Substitutions in a minibinder against a PASTA domain-containing protein

The target is a PASTA domain-containing protein from Microbaculum marinum.

Target sequence: MPIRSTGIVLATLAGVTIPMCNASAALAPEYDRARQFAAVAEDGDVAAALADHGLIDRIEWMEDLTYKVWSQNCFVLVTLAPVPPKDGMVGATDYDPAPGTVECE

Starting binder sequence: NPLSEEELAALRRIGINLEGGEGIRTIDFKGPPPSEEELERLLERFREEGERYARALARFFAVVRRRQEEYRRRQ

A model of the two together, with the target as the first chain:
């Protein structure tokens, strides 16, 4: 069985490092940022908000958990709500996007 | 480890702009999106951190491609 999970490796290194599995989710901030971009792009409400204005052609990170999503000259600000793991389980944070009002320039 | 200037230029060519190791700032898809294989191959030249990036971005571009295809079918 290939060991590809960093969390499993950390758990075997020290008996108390299991609480440090949260550090595995934070080991690559660029990876978490990319996951956030993916969540925004996957979201049906974001796509629906811009559906009348064409294809999404640009996504910009504005600040923590806040993205600007463009279709041509129109955009919507999208905030991400972190979703905690159920029952206190250790794992990567999921994100629930919430689009705001469409603004066109 | 910060990405090299060459690595950053390669990412920019496919529409991905970073702020010097602080993560992705902007993704632009005005051209055709790269395939998942194309993105993974491009980013395999980066260090191990780039490989994790490549997988996340490949998933992201697969989603974008799927939505663009759905939009065209509704036309």

All structures and binding outcomes here are computational estimates, and none has been measured.

1. Following substitution of tyrosine for binder Gly23 and serine for Tyr71, the candidate is predicted to bind about as tightly as the starting design, which remains the incumbent. Loop residue Tyr23 packs against target Pro29, Glu30 and Arg33, while helical Ser71 gives up target Gly54 and Leu55. Gain and loss may cancel.

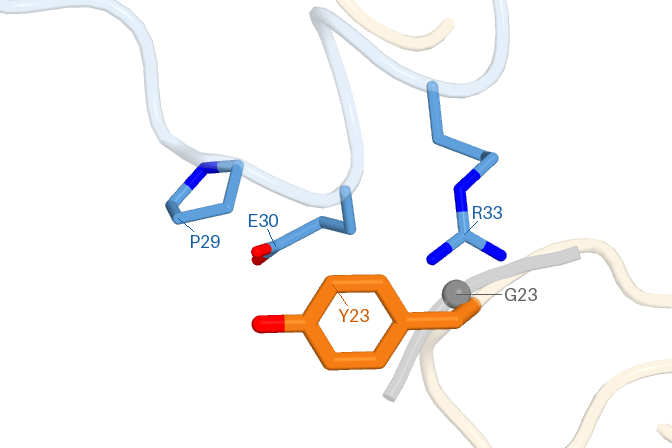
Tyrosine (orange) in place of Gly23 (gray), with target Pro29, Glu30 and Arg33 (blue). Only one of the repeated predictions is pictured each time, with dashes for its possible hydrogen bonds; the text follows the consensus of the predictions, so the two can differ.

2. With glutamine in place of binder Arg59 and proline in place of Val64, predicted affinity falls. The salt bridge from position 59 to target Glu42 disappears. Position 64 makes no lasting contact either way, but proline may distort this interface helix.

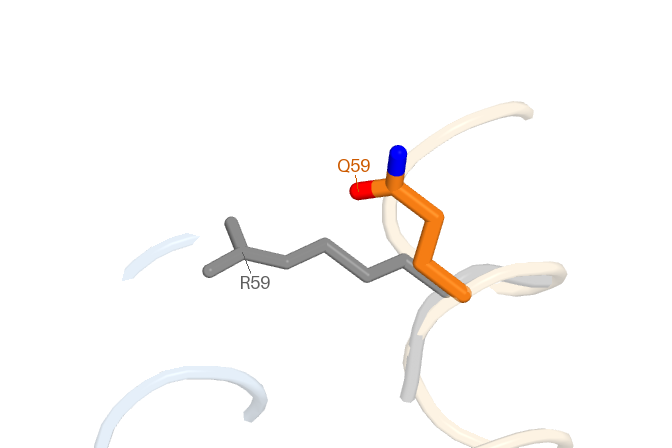
Glutamine in place of Arg59, with no target residue near enough to draw.

3. Computed for aspartate in place of both binder Phe29 and Tyr71: much weaker binding, with no reliable pose. Phe29 ordinarily lies against target Ile56, Asp57 and Ile59, and Tyr71 against target Leu55. Carboxylates probably suit this partly greasy, partly acidic surface poorly.

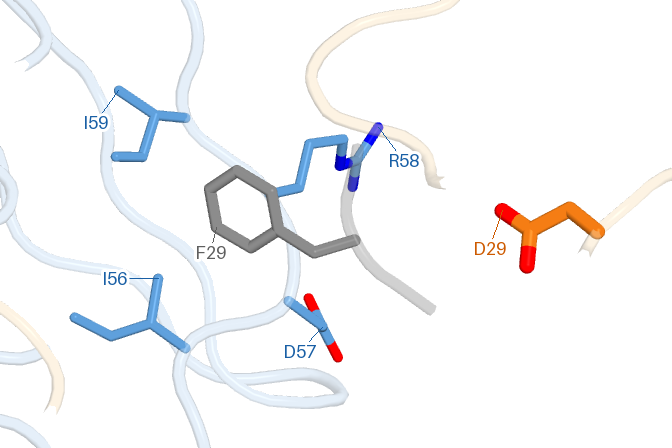
Aspartate in place of Phe29, overlaid on the earlier pose, with target Ile56, Asp57, Arg58 and Ile59.

4. With tyrosine in place of binder Ile24 and tryptophan in place of Thr26, the candidate is expected to bind far less tightly, and its placement is uncertain. Ile24 normally packs on target Ala34 and Phe37, and strand residue Thr26 on target Arg58 and Glu60. Large rings may crowd these sites.

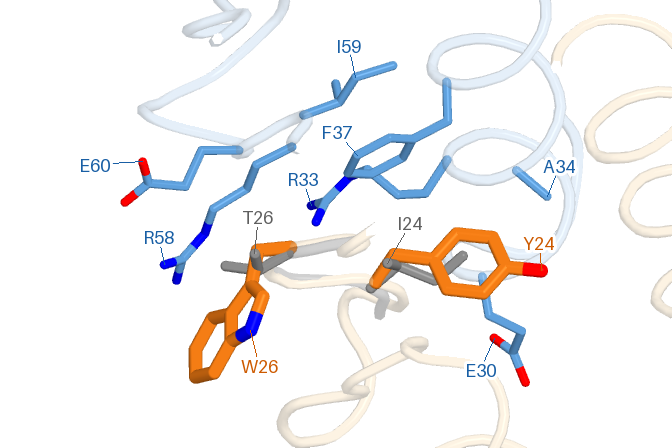
Tyrosine and tryptophan in place of Ile24 and Thr26, with target Ala34, Phe37, Arg58 and Glu60.

5. For tyrosine in place of binder Glu22 and tryptophan in place of Ile24, modelled affinity drops. Trp24 preserves the isoleucine's contacts, but position 22 loses its backbone hydrogen bond to target Arg33 and only grazes target Glu30. The shifted pose suggests that the loop accommodates this bulk poorly.

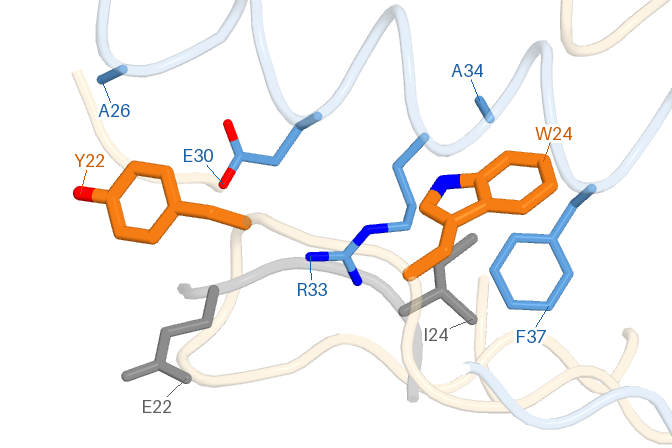
Tyrosine and tryptophan in place of Glu22 and Ile24, with target Glu30, Arg33, Ala34 and Phe37.

6. Computed for serine in place of binder Gly23 and tryptophan in place of Arg59: essentially unaltered binding, so the incumbent stays. Ser23 remains peripheral. Trp59 trades the salt bridge with target Glu42 for packing on target Ala38, suggesting that nonpolar contact can compensate for the charge pair.

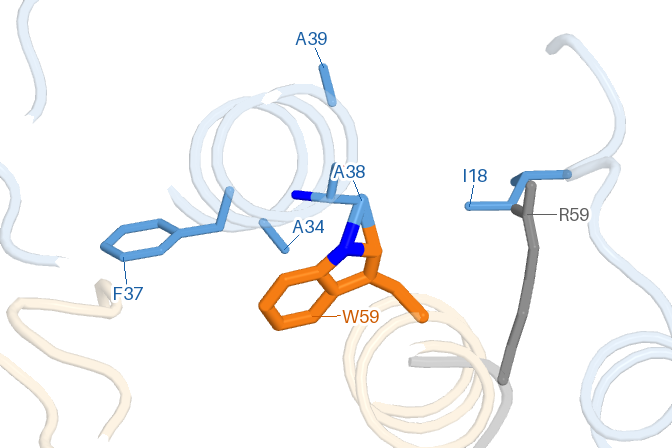
Tryptophan in place of Arg59, with target Ala34, Phe37 and Ala38.

7. With histidine in place of binder Arg67 and glutamate in place of Gln68, the candidate is predicted to bind less tightly. Arg67 hydrogen-bonds to the backbone of target Ala41 and Glu42, which the shorter histidine apparently cannot reach. The neighbouring helix position, 68, also loses target Leu55.

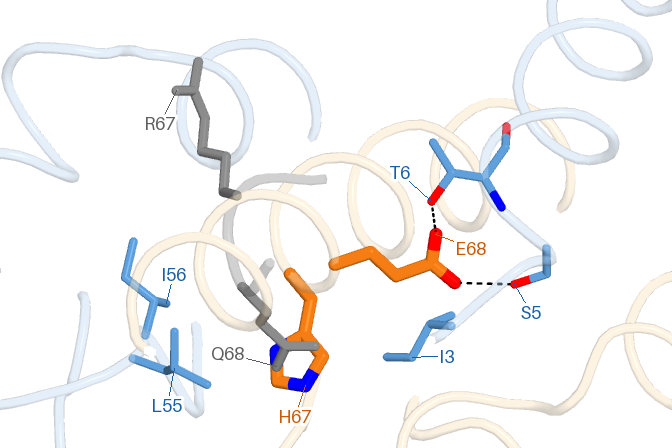
Histidine and glutamate in place of Arg67 and Gln68, with target Leu55 and Ile56.

8. For isoleucine in place of both binder Phe60 and Val63, predicted affinity rises sharply, and this candidate becomes the incumbent. Position 60 keeps target Phe37 and Ala38 and exchanges Ala41 and Ile59 for Ala34. Position 63 keeps target Glu42 and gains Ala38. Farther along, binder Tyr71 reaches target Asp57 and binder Arg74 reaches target Leu55. Aliphatic side chains may seat the helix better on this alanine-rich face, though neither substitution is tested alone.

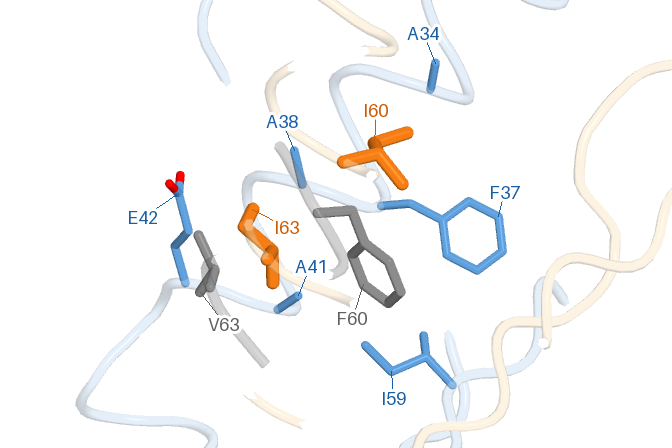
Isoleucine in place of Phe60 and Val63, with target Ala34, Phe37, Ala38, Ala41 and Glu42.

9. Computed for arginine in place of both binder Phe29 and Ile63: far weaker binding than the incumbent. Arg29 keeps the backbone pairing with target Asp57 but abandons target Ile56 and Ile59. Arg63 forms a salt bridge with target Glu42, which seems insufficient to repay the lost hydrophobic packing.

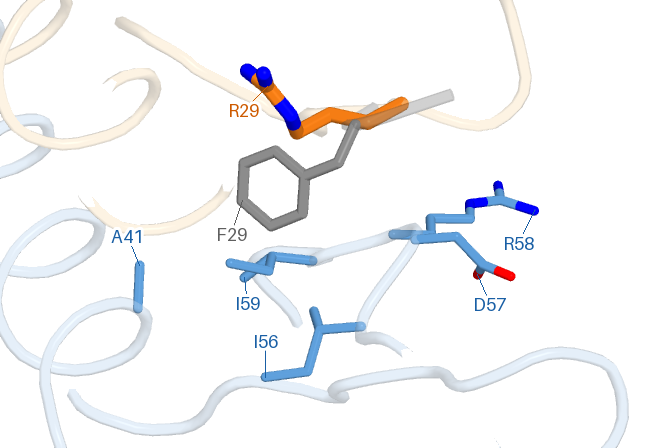
Arginine in place of Phe29, with target Ile56, Asp57 and Ile59.

10. With glutamate in place of binder Ile24 and tryptophan in place of Tyr53, the candidate is expected to bind much less tightly. Glu24 lets go of target Arg33, Ala34 and Phe37, and helical Trp53 moves onto them from target Glu30 and Tyr31. The binder loop also loses its backbone hydrogen bonds to target Arg33, so the ring is probably a poor replacement.

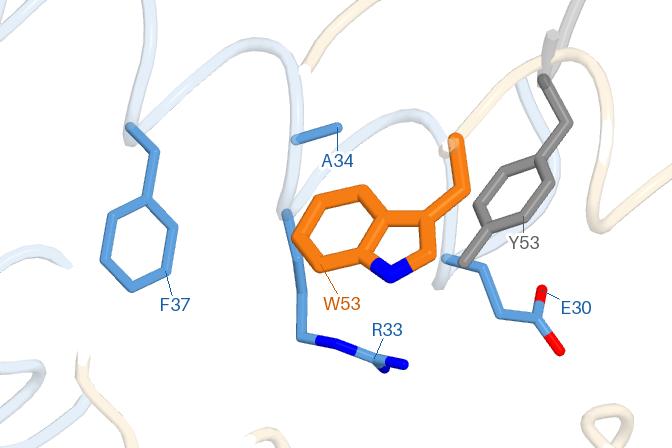
Tryptophan in place of Tyr53, with target Glu30, Arg33, Ala34 and Phe37.

11. For tyrosine in place of binder Ile63 and phenylalanine in place of Arg74, modelled affinity declines. Tyr63 packs on target Ala41 instead of Ala38 and Glu42, and Phe74 loses target Leu55. Binder Ile60 also leaves target Ala34, consistent with a ring disturbing the close fit between helices.

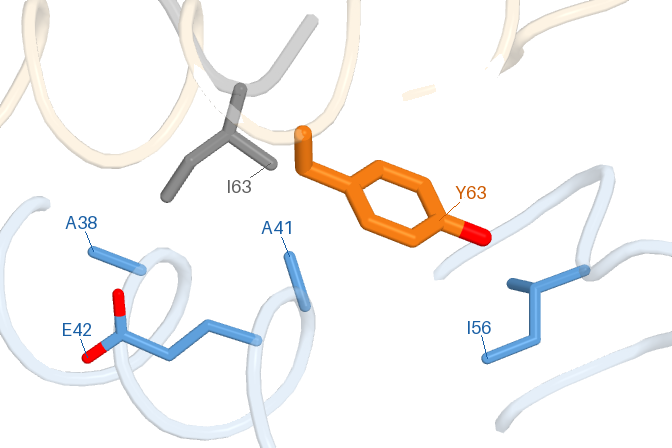
Tyrosine in place of Ile63, with target Ala38, Ala41 and Glu42.

12. Computed for isoleucine in place of binder Ala56 and leucine in place of Ile60: tighter binding, and both substitutions pass into a new incumbent. Where alanine touches only target Tyr31, isoleucine also reaches Ala34 and Arg35, plausibly filling spare room between the helices. Leu60 retains target Ala34, Phe37 and Ala38, although its fit may also contribute.

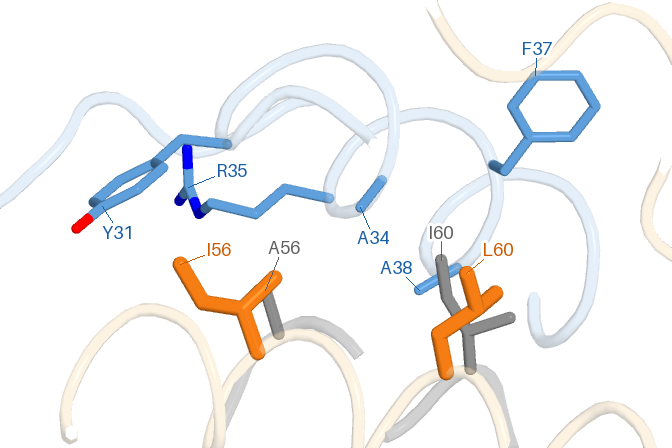
Isoleucine and leucine in place of Ala56 and Ile60, with target Tyr31, Ala34, Arg35, Phe37 and Ala38.

13. With isoleucine in place of binder Leu18 and tryptophan in place of Phe29, the candidate is predicted to bind far less tightly. Strand position 18 loses a marginal contact with target Leu27. Trp29 keeps the phenylalanine's partners and adds a hydrogen bond to the backbone of target Ile56, yet binder Ile63 and Arg67 leave target Ala41. The larger ring may displace the binder helix.

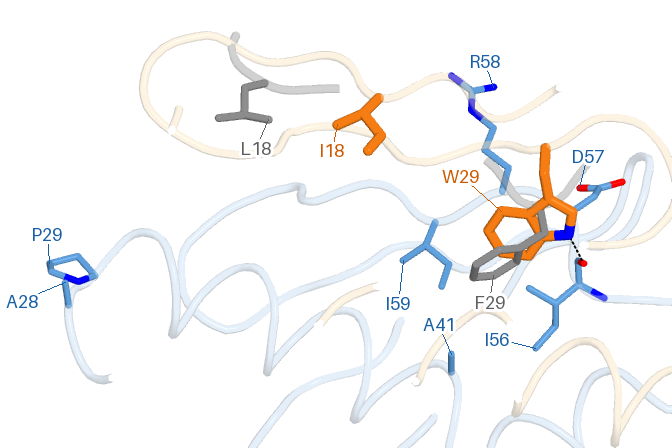
Isoleucine and tryptophan in place of Leu18 and Phe29, with target Ala41, Ile56, Asp57 and Ile59.

14. For isoleucine in place of binder Arg59 and asparagine in place of Arg67, predicted affinity falls steeply. The salt bridge to target Glu42 and the hydrogen bond to the backbone of target Ala41 both vanish. Neither shorter side chain finds a steady partner, which likely loosens the helix.

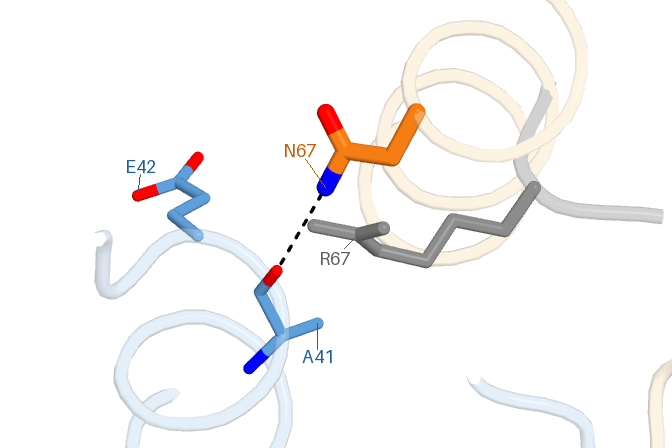
Asparagine in place of Arg67, with target Ala41 and Glu42.

15. Computed for lysine in place of binder Leu18 and phenylalanine in place of Tyr53: binding comparable to the incumbent, which is retained. Lys18 forms a salt bridge with target Glu30, and Phe53 packs on that glutamate as well as target Tyr31. A lost hydrogen bond from binder Glu22 to target Arg33 may offset these gains.

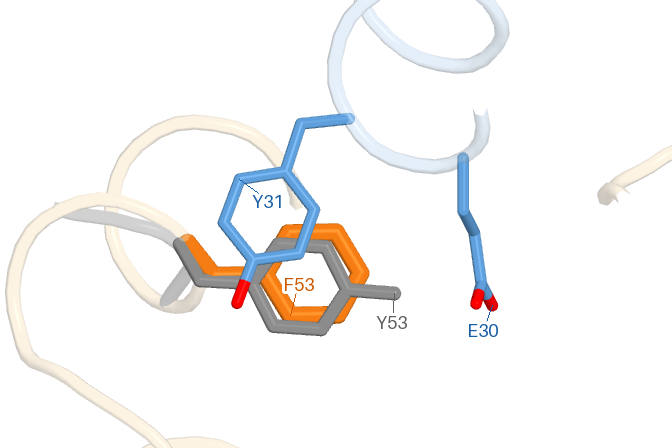
Phenylalanine in place of Tyr53, with target Glu30 and Tyr31.

16. With tyrosine in place of binder Leu3 and tryptophan in place of Phe29, the candidate is expected to bind much less tightly. Loop position 3 loses target Leu27, while Trp29 exchanges target Ile56 and Ile59 for Ala41. This tryptophan recurs from candidate 13, strengthening the suspicion that it is too large.

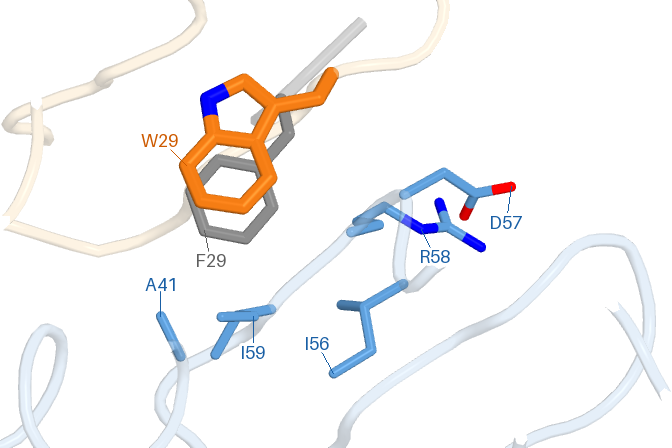
Tryptophan in place of Phe29, with target Ala41, Ile56, Asp57 and Ile59.

17. For glutamine in place of binder Glu49 and aspartate in place of Glu70, modelled affinity stays about level, and neither is kept. Helical position 49 has no stable target contact before or after. Asp70 only brushes target Leu55, suggesting that the glutamate's packing there matters little.

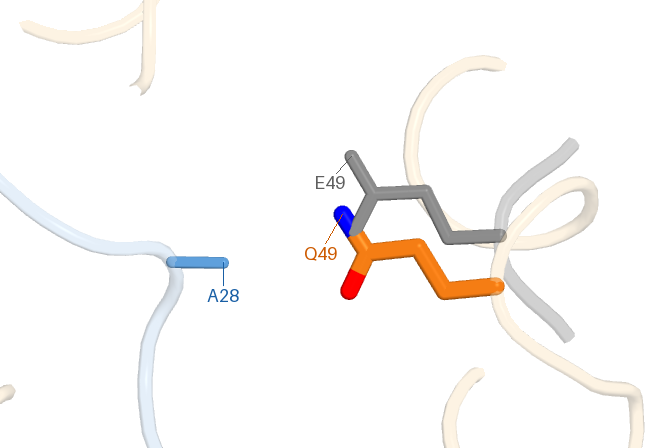
Glutamine in place of Glu49, with target Ala28.

18. Computed for glutamate in place of binder Gly23 and phenylalanine in place of Arg67: little change in binding, leaving the incumbent in place. Glu23 gains a salt bridge to target Arg33 but sits near the like-charged target Glu30. Phe67 replaces a hydrogen bond with packing on target Ala41 and Ile56, perhaps an even trade.

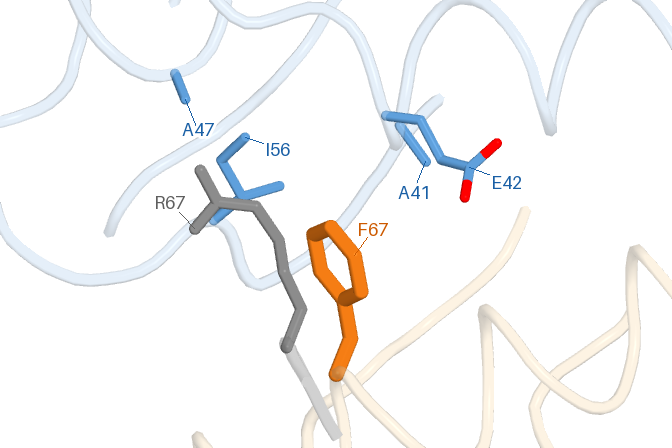
Phenylalanine in place of Arg67, with target Ala41, Glu42 and Ile56.

19. With valine in place of binder Ile27 and tyrosine in place of Phe29, the candidate is predicted to bind far less tightly. Strand residue Val27 keeps target Phe37 and Ile59, and Tyr29 keeps target Ile56, Asp57 and Ile59. The pose shifts and some helix contacts lapse, but the contacts do not readily explain so large a loss.

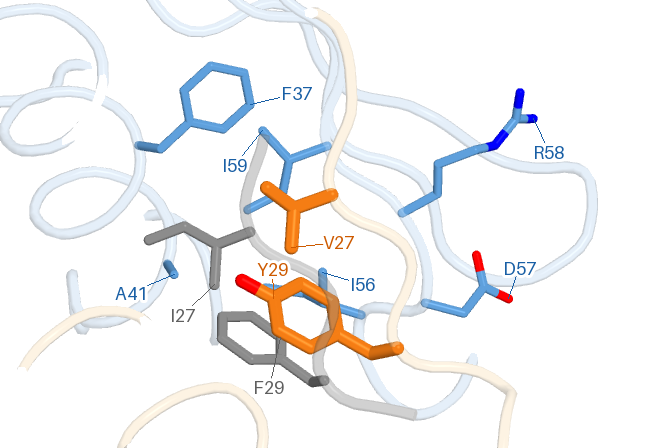
Valine and tyrosine in place of Ile27 and Phe29, with target Phe37, Ile56, Asp57 and Ile59.

The best design is candidate 12, carrying binder Ile56, Leu60 and Ile63. Its modelled interface is confident, and it is predicted to bind far more tightly than the starting design.

Final binder sequence: NPLSEEELAALRRIGINLEGGEGIRTIDFKGPPPSEEELERLLERFREEGERYARILARLFAIVRRRQEEYRRRQ

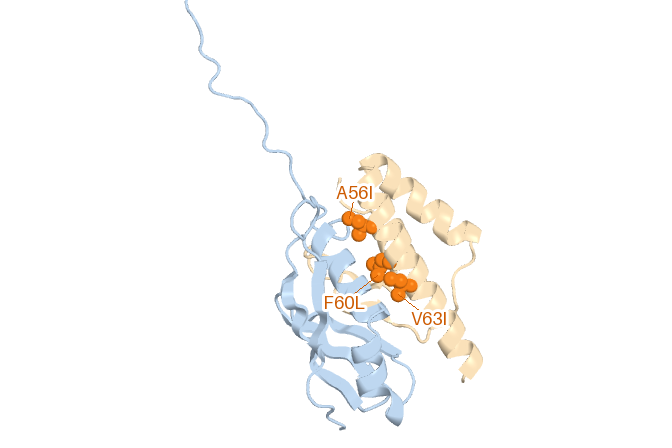
The final complex, with the target pale blue, the binder pale orange and side chains that differ from the start as orange spheres.

Against this target, the predictions favor medium-sized aliphatic side chains at binder positions 56, 60 and 63, covering the target helix from Tyr31 to Glu42. They also favor retaining the backbone pairing of binder Arg25, Ile27 and Phe29 with target Trp61, Ile59 and Asp57, with phenylalanine at 29 and isoleucine at 24, beside target Ala34 and Phe37. Binder positions 59 and 67 appear to need side chains that reach the target, either arginines or rings that pack instead, while 23, 49 and 70 seem tolerant.

The predictions disfavor charge or extra bulk at binder positions 24, 29 and 63, even a hydroxyl at 29, proline within the interface helix, and salt bridges gained at the expense of hydrophobic packing. Because all substitutions come in pairs, these preferences for individual positions remain inferences.